Designing a nanobody against a Clostridium phage head-tail adaptor

The target was a putative phage head-tail adaptor from Clostridium, or possibly one domain of it.

Target sequence: MDNLSRRLKNKIEVWGMTQCKNELGEVDYEEGKIKYIWAEIKCVTGSVKATTGDIIQVDMKYKFTIRSNSLKELRNDMFFKYKGQKYSIDYSIPNFKYKDSIEIYCTLEDVK

Starting nanobody: EVQLVESGGGLVQAGGSLRLSCVASGIDVDLVQMAWYRQPPGNERDWVATIGKRGTAYADSVKGRFTVSRDNAKNTLYLQMNSLEPEDTATYYCWDMWNSIWGQGTLVTVSS

Backbone model:
């Protein structure tokens, strides 16, 4: 059974700029966790290159599949966190025809 | 208010090319996930292409023939369609994926 709910096994954090107030009561903005959502996560590209006997990883791309109604919007300043790692959002594929899911393609950011 | 206005459709022979335009107002095309959809006669709307922050994606049926792009100064989304086939006949729509805003569309007819 390829039920969407069975595939969405990972709880991820959605982060973005959130409105807050500074100590003067003025509107300000900061990075913050917006919510948790459920996702299927698949590695799409994780190539390994070898040069002169060394192995160099080039790209770490991941596909996050979520229910269509789990997010109201996806702004270009948003990102995901999962198991302590930050995933920047590259683009998404709307699932208009089937209407139950959206595929969001992300890059795992270098954690230093 | 978000508004999307498509243009550039018309009648074209198989193997020909067209460039569609989508002028946006009320949003910045470089800050959101934008997409092209098409609705063939008598059928539902199908996803064609997405352009996001750092990438593009295409439906398999158009990959290699269509190219999505944007001009941020003109706040305009483009779809360059090459090697057109009669199966590409449809009304083409641009779409702000997350705000669910549709324009009126522009008709493309590909004759054999």
């Amino acid at each position: 059974m390829d039920n969407l709910s069975r595939r969405l096994k990972n709880k991820i954090e959605v982060w973005g700029m959130t409105q807050c107030k500074n100590e003067l009561g003025e509107v300000d903005y900061e990075e913050g966790k917006i919510k948790y959502i459920w996702a299927e996560i698949k590695c799409v590209t994780g190539s390994v290159k070898a040069t002169t006997g060394d192995i160099i990883q080039v790209d770490m791309k991941y596909k996050f599949t979520i229910r269509s109604n789990s997010l109201k919007e996806l702004r270009n300043d948003m990102f995901f966190k999962y198991k302590g790692q930050k995933y920047s959002i590259d683009y998404s594929i709307p699932n208009f025809k089937y209407k139950d899911s959206i595929e969001i393609y992300c890059t795992l950011e270098d954690v230093k | 208010e978000v508004q999307l206005v498509e243009s550039g459709g018309g009648l074209v022979q198989a193997g020909g090319s067209l460039r569609l335009s989508c002028v946006a107002s009320g949003i910045d095309v470089d800050l959101v996930q934008m997409a092209w959809y098409r609705q063939p006669p008598g059928n539902e709307r199908d996803w064609v292409a997405t352009i996001g922050k750092r990438g593009t994606a295409y439906a398999d049926s158009v990959k290699g023939r269509f190219t999505v792009s944007r001009d941020n100064a003109k706040n305009t989304l483009y779809l360059q369609m090459n090697s057109l086939e009669p199966e590409d006949t449809a009304t083409y729509y641009c779409w702000d994926m997350w705000n669910s805003i549709w324009g009126q569309g522009t008709l493309v007819t590909v004759s054999s």

The site on the target combined a strand running from Ser88 to Pro94, a loop spanning Leu71 to Asp77, and neighbours such as Ile102. The nanobody met the loop mainly with CDR1 and CDR3, while all three CDRs and framework Trp47 reached the strand. Numbering is sequential along each chain, with no antibody scheme. Every structure and outcome here reflects how a prediction model saw the interface, and none was measured in a laboratory. Each candidate carried mutations in the working design, the best nanobody up to that point.

1. Asp30Gly/Leu31Tyr/Thr56Asn scored level with the starting nanobody, which remained the working design. Gly30 preserved a backbone hydrogen bond to target Asn76. Where leucine had only grazed the loop, Tyr31 hydrogen-bonded to target Arg75 and Asp77 and to the Asn76 backbone, while Asn56 stayed peripheral. Binder Gln33, however, lost its bond to Asn76, which may have offset these gains.

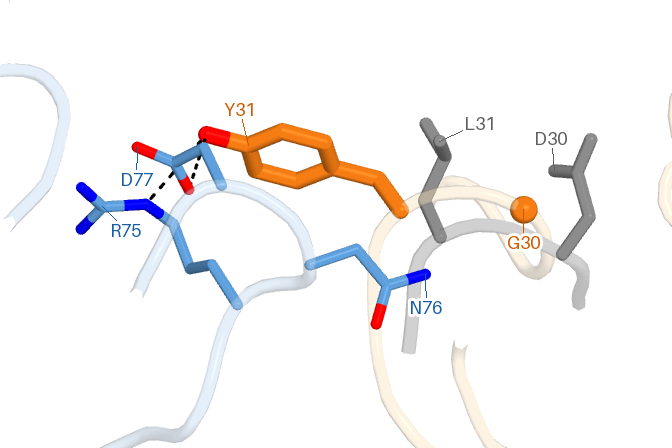
Leu31Tyr and Asp30Gly, with old side chains in gray, new ones in orange, and target Arg75, Asn76 and Asp77 in blue. In every panel, a dashed line is a polar contact in that particular model; the text follows the consensus of the predictions, so the two can differ.

2. Asp30Thr/Val32Ala/Thr56Asn came out behind in the prediction and was dropped. Binder Asp30 had bonded to target Asn76 through its backbone, while Val32 and Thr56 had scarcely reached the target. The model could not place this candidate reliably, so no new contacts were available to explain the loss.

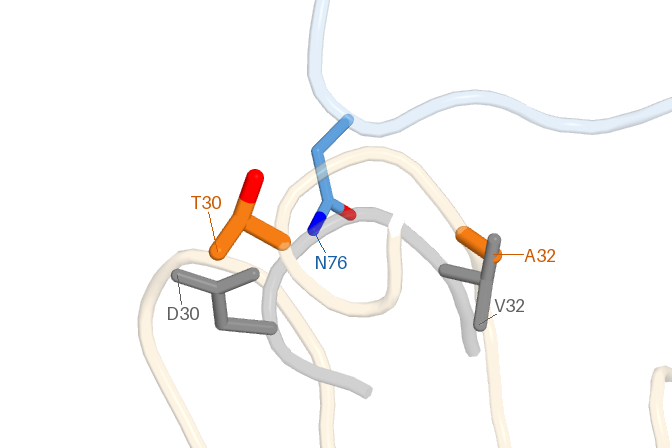
Asp30Thr and Val32Ala beside target Asn76.

3. With Leu31Phe/Val32Ile/Trp98Phe, the modelled interaction got stronger, and this became the working design. Unlike the loosely engaged leucine, Phe31 lay against target Arg75 and Asp77 and formed a backbone hydrogen bond with Asn76. Ile32 remained marginal. In CDR3, Phe98 kept the tryptophan's contacts with target Leu71, Glu73, Leu74 and Ile102, giving up Lys72. Closer CDR1 packing and a better-fitting ring on this largely hydrophobic patch were both plausible causes, but their effects could not be separated.

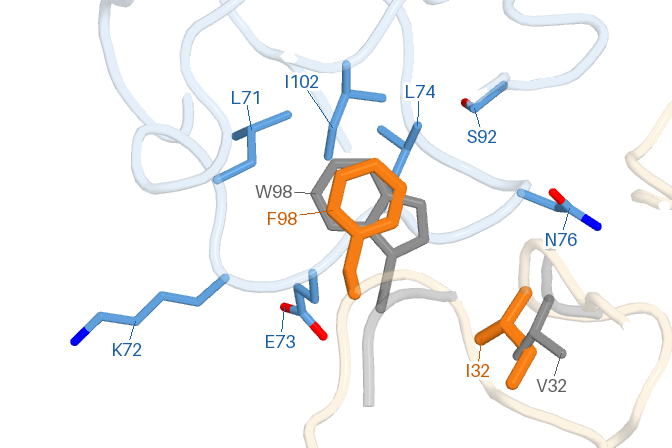
Trp98Phe and Val32Ile with target Leu71, Leu74, Asn76 and Ile102.

4. Ile32Leu scored below the working design, so isoleucine stayed. Either isomer only brushed the target loop around Leu74, but with leucine, binder Met97 no longer rested on target Ser92. The shape of this CDR1 side chain may therefore have mattered indirectly, by positioning other binder residues.

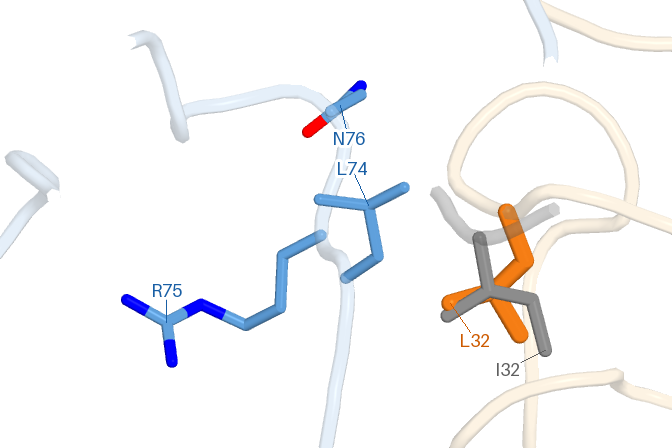
Ile32Leu near target Leu74, Arg75 and Asn76.

5. Arg54Ser left predicted binding essentially unchanged and was not adopted. In CDR2, arginine had packed against target Asp90, formed a salt bridge with it and hydrogen-bonded to Ser88. Serine gave these up, but kept the backbone-to-backbone bond with Asp90 and added a hydrogen bond of its own to that residue. A small polar partner apparently served about as well as a charged one.

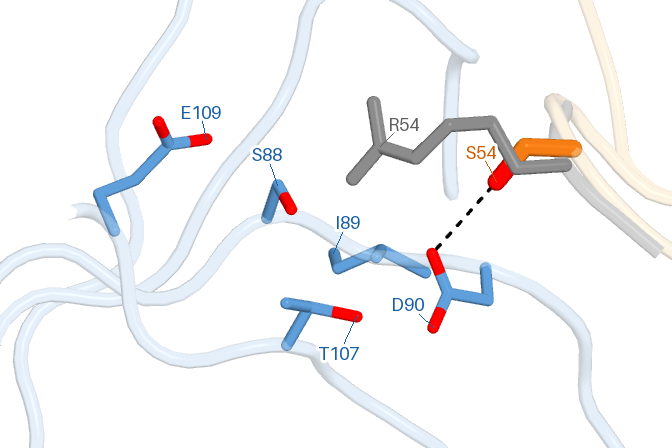
Arg54Ser facing target Ser88, Ile89 and Asp90.

6. Phe31Asp/Ala57Val/Phe98Trp was predicted to diminish binding sharply and was discarded. No dependable binding arrangement emerged. Binder Phe31 had lain against target Arg75 and Asp77, Ala57 against Tyr91 and Ile93, and Phe98 on the hydrophobic patch. An aspartate might have been repelled by Asp77, or valine might have crowded the strand, although neither was tested alone.

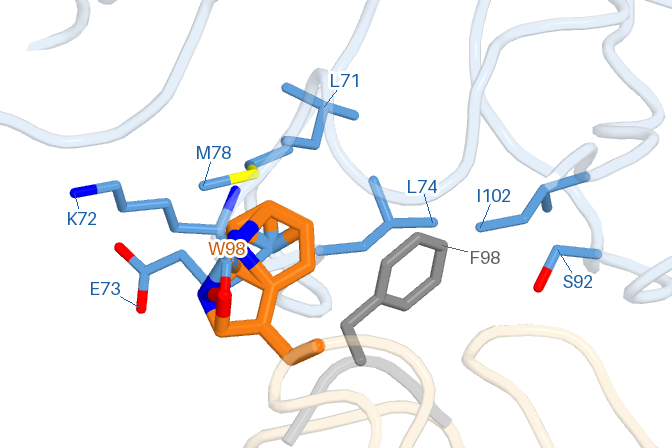
Phe98Trp among target Leu71, Leu74, Met78 and Ile102.

7. Thr50Asp/Lys53Ser/Arg54Pro fell far behind in the prediction and was set aside. The original CDR2 residues had hydrogen-bonded to the target backbone: Thr50 at Ser92, Lys53 at Asn76 and Asp90, and Arg54 at Asp90. Proline lacks an amide hydrogen, and aspartate cannot ordinarily donate a bond as threonine does, so this network may have broken. The candidate's placement was too uncertain to tell.

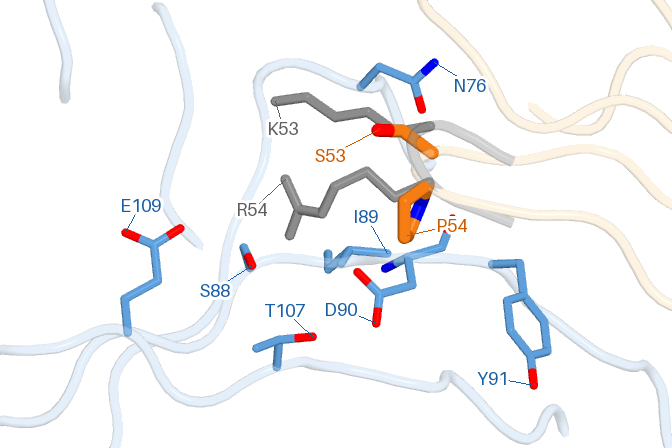
Arg54Pro and Lys53Ser, laid onto the working design's pose, near target Asn76, Ser88 and Asp90.

8. Phe31Asn/Arg54Lys/Phe98Trp scored far below the working design and was not kept. The model found no convincing way to dock it. Losing the ring that had covered target Arg75 and Asp77, or enlarging the one beside Leu74, could have contributed. Lysine seemed a less likely cause, since it retained the positive charge near target Asp90 and even serine had been tolerated there.

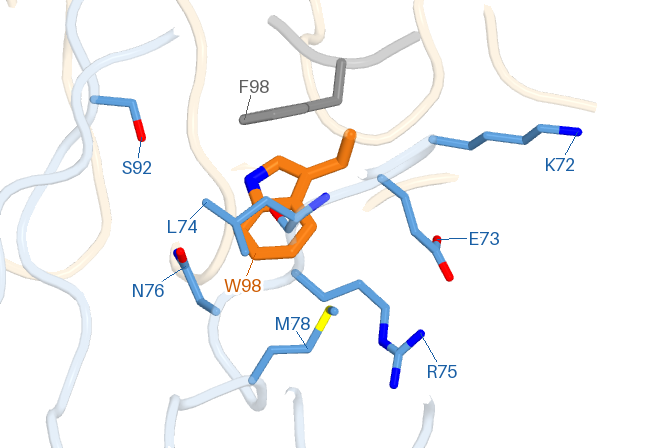
Phe98Trp, superimposed on the working design's pose, beside target Glu73, Leu74 and Ser92.

9. Lys53Pro was predicted to boost binding and was carried forward. Lysine had hydrogen-bonded to the backbones of target Asn76 and Asp90, whereas proline nestled against Asn76, Ile89 and Asp90. Binder Arg54 traded its bond to target Ser88 for one to the Ile89 backbone, and binder Phe98 reached target Ile104, although Phe31 lost contact with target Asp77. Proline's compact, rigid ring probably suited the junction of loop and strand, and may have steadied CDR2.

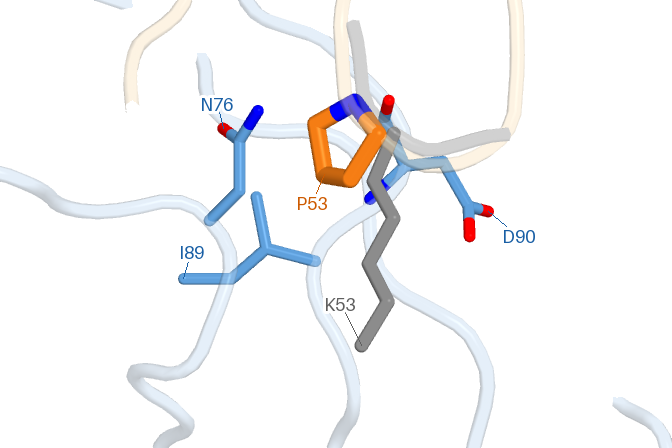
Lys53Pro with target Asn76, Ile89 and Asp90.

10. The modelled interaction got much weaker with Phe31Ser/Gly55Tyr/Phe98Asp, which was rejected. Without a trustworthy structure, only the old contacts offered clues. Binder Phe31 had bonded to the backbone of target Asn76, Gly55 had skimmed Asp90 and Tyr91, and Phe98 had covered Leu74, Ile102 and Ile104. Burying a charge against those hydrophobic residues would probably be costly, though the other mutations may have shared the blame.

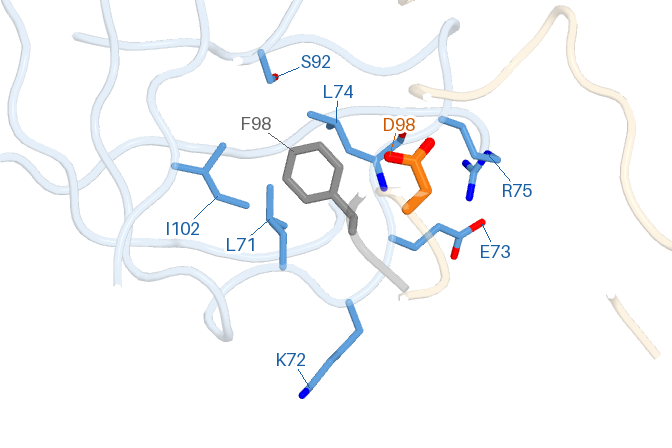
Phe98Asp, overlaid on the working design's pose, near target Leu71, Leu74 and Ile102.

11. Phe98Tyr came out about even in the prediction, and phenylalanine was retained. The tyrosine ring still lay on target Glu73, Leu74, Ser92 and Ile102, exchanged Ile104 for Leu71, and added a hydrogen bond to Ser92. The patch thus seemed to accommodate a hydroxyl, whose new bond perhaps only repaid the cost of leaving water.

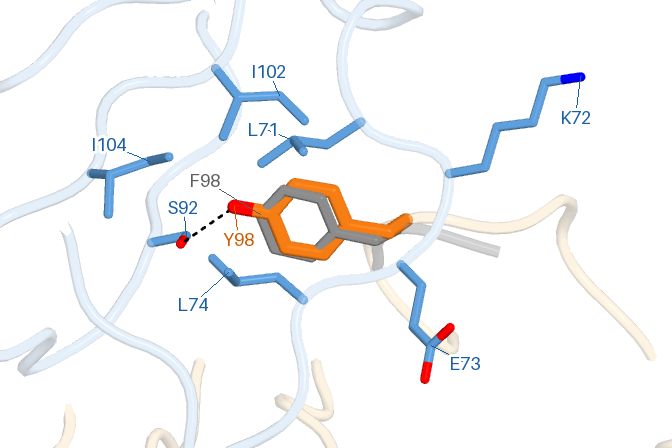
Phe98Tyr among target Leu71, Leu74, Ser92, Ile102 and Ile104.

12. Pro53Lys/Arg54Lys/Phe98Trp scored far below the working design and went no further. Lys53 regained its earlier hydrogen bonds in place of proline's packing on the strand, Lys54 formed a salt bridge with target Asp90, and Trp98 extended to target Ile66. Yet binder Gln33 lost its hydrogen bonds and packing with target Ser92, and position 98 lost touch with that serine too. These losses, along with removal of the proline, may have outweighed the additions.

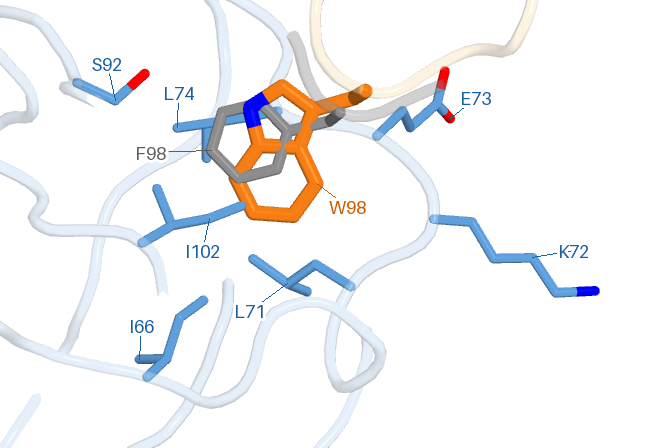
Phe98Trp with target Ile66, Leu71, Leu74 and Ser92.

13. Asp30Gly/Phe31Met/Ser100Gly came out ahead in the prediction and became the working design. Gly30 and Met31 preserved the backbone bonds to target Asn76, and the flexible methionine also settled against Arg75, a contact Phe31 no longer made. Binder position 100, in CDR3, had no lasting contact before or after. The added packing may have helped, as may the glycines' backbone freedom, but no mutation could be credited individually.

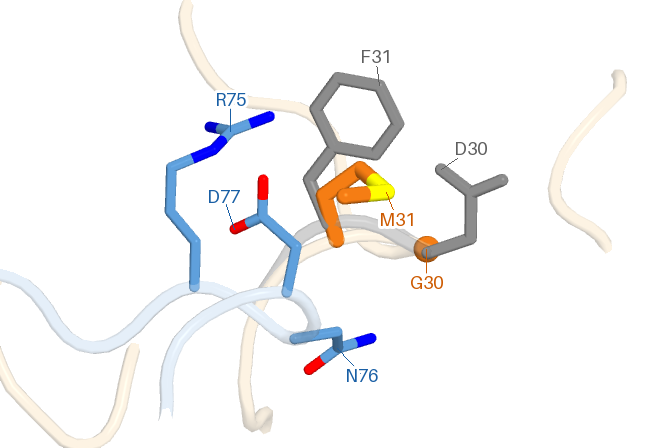
Phe31Met and Asp30Gly alongside target Arg75, Asn76 and Asp77.

14. Gly30Asp/Ile32Val/Phe98Trp weakened the modelled interaction, so the working design stood. Asp30 kept the backbone bond to target Asn76, and Val32 added another. Trp98 gained target Ile66 and Glu73 but lost Ser92, against which binder Gln33 also stopped packing. As in candidate 12, the larger ring may have disturbed the fit around that serine, although it again came with other mutations.

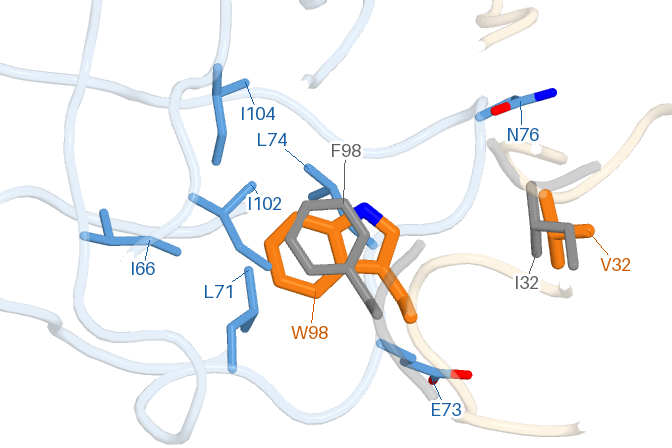
Phe98Trp and Ile32Val with target Ile66, Leu74, Asn76 and Ile104.

15. Phe98Ile was predicted to diminish binding greatly and was not taken up. Isoleucine touched target Leu71, Glu73 and Leu74 but lost the ring's contacts with Ser92, Ile102 and Ile104. Binder Thr50 and Met97 also lost packing on the strand. Hydrophobicity alone appeared insufficient, as the shorter, branched side chain did not span the patch.

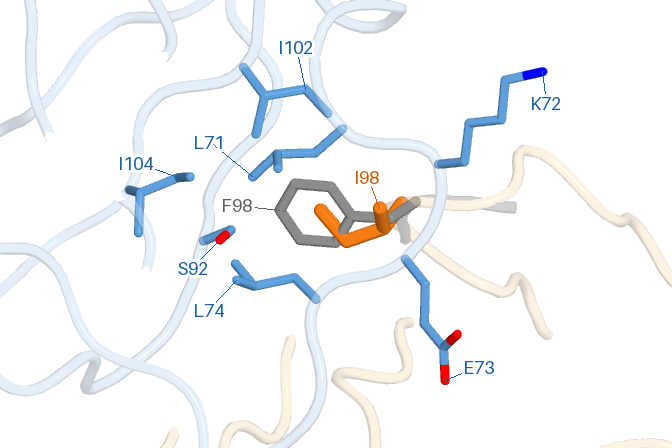
Phe98Ile facing target Leu71, Leu74, Ser92, Ile102 and Ile104.

16. Phe98Leu came out far behind in the prediction, leaving phenylalanine in place. Leucine reached target Glu73, Leu74 and Ile102 but missed Leu71, Ser92 and Ile104, and the salt bridge between binder Glu44 and target Lys99 disappeared. Together with the isoleucine result, this suggested that the patch favoured the reach and flat face of an aromatic ring.

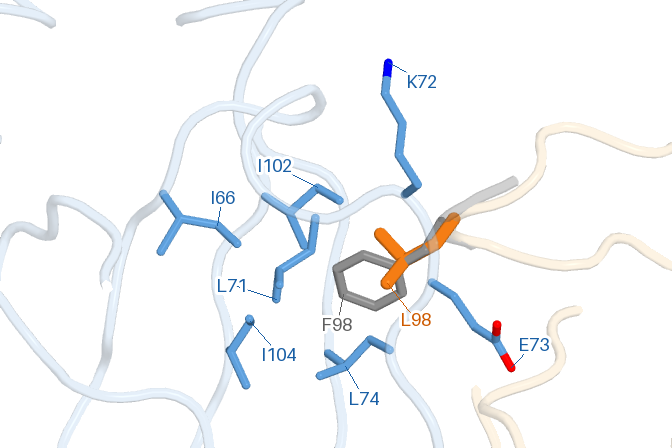
Phe98Leu among target Leu71, Glu73, Leu74, Ile102 and Ile104.

17. With Thr50Met, the modelled interaction got far weaker, and threonine was kept. Its small side chain had sat against target Ser92 and hydrogen-bonded to that residue's backbone, whereas methionine hardly engaged the strand. Binder Trp95 gained contact with target Pro94, but binder Trp47 came away from Pro94 and Phe96, and Glu44 lost its salt bridge to target Lys99. The longer side chain probably pushed the neighbouring framework off the target.

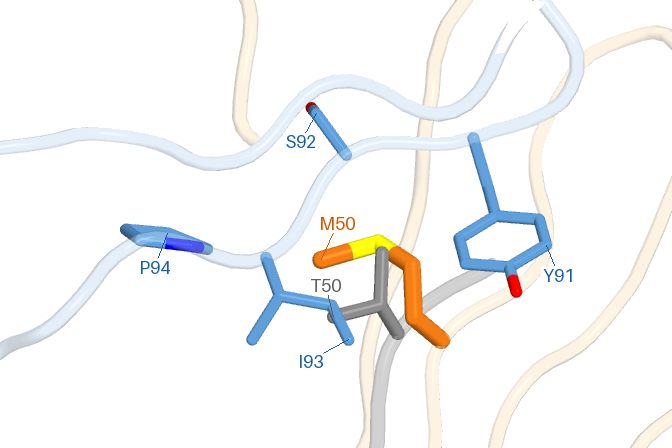
Thr50Met beside target Tyr91, Ser92, Ile93 and Pro94.

The best design overall was candidate 13, which scored far above the starting nanobody, with moderate confidence in its predicted interface. It had accumulated Asp30Gly/Leu31Met/Val32Ile/Lys53Pro/Trp98Phe/Ser100Gly through candidates 3, 9 and 13.

Final nanobody: EVQLVESGGGLVQAGGSLRLSCVASGIDVGMIQMAWYRQPPGNERDWVATIGPRGTAYADSVKGRFTVSRDNAKNTLYLQMNSLEPEDTATYYCWDMFNGIWGQGTLVTVSS

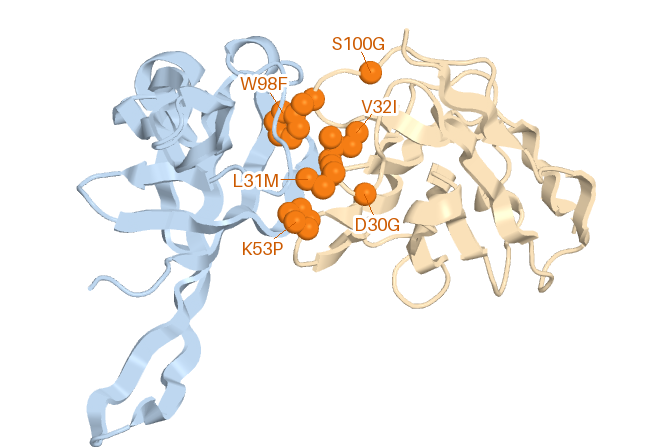
The whole final complex, with the target in pale blue, the nanobody in pale orange and side chains that differ from the start as orange spheres.

For this target, the predictions favoured phenylalanine or tyrosine at binder position 98, bridging target Leu74, Ser92 and Ile102. Along the strand they favoured a small hydrogen-bonding threonine at binder position 50 and proline at 53, while 54 could pair with target Asp90 as either arginine or serine. At the loop, the preferred design used the backbone of binder positions 30 and 31 to hold target Asn76, with methionine at 31 against target Arg75 and isoleucine rather than leucine at 32. Binder Gln33, Glu44, Trp47 and Met97 also carried the interface, though they were never varied.

The predictions argued most clearly against branched aliphatic residues at 98 and methionine at 50. Tryptophan or aspartate at 98, small polar residues at 31 and proline at 54 also looked unfavourable, but only in combination with other mutations. Overall, a close fit around target Ser92 and the adjoining hydrophobic patch appeared to matter more to predicted binding than extra hydrogen bonds or salt bridges.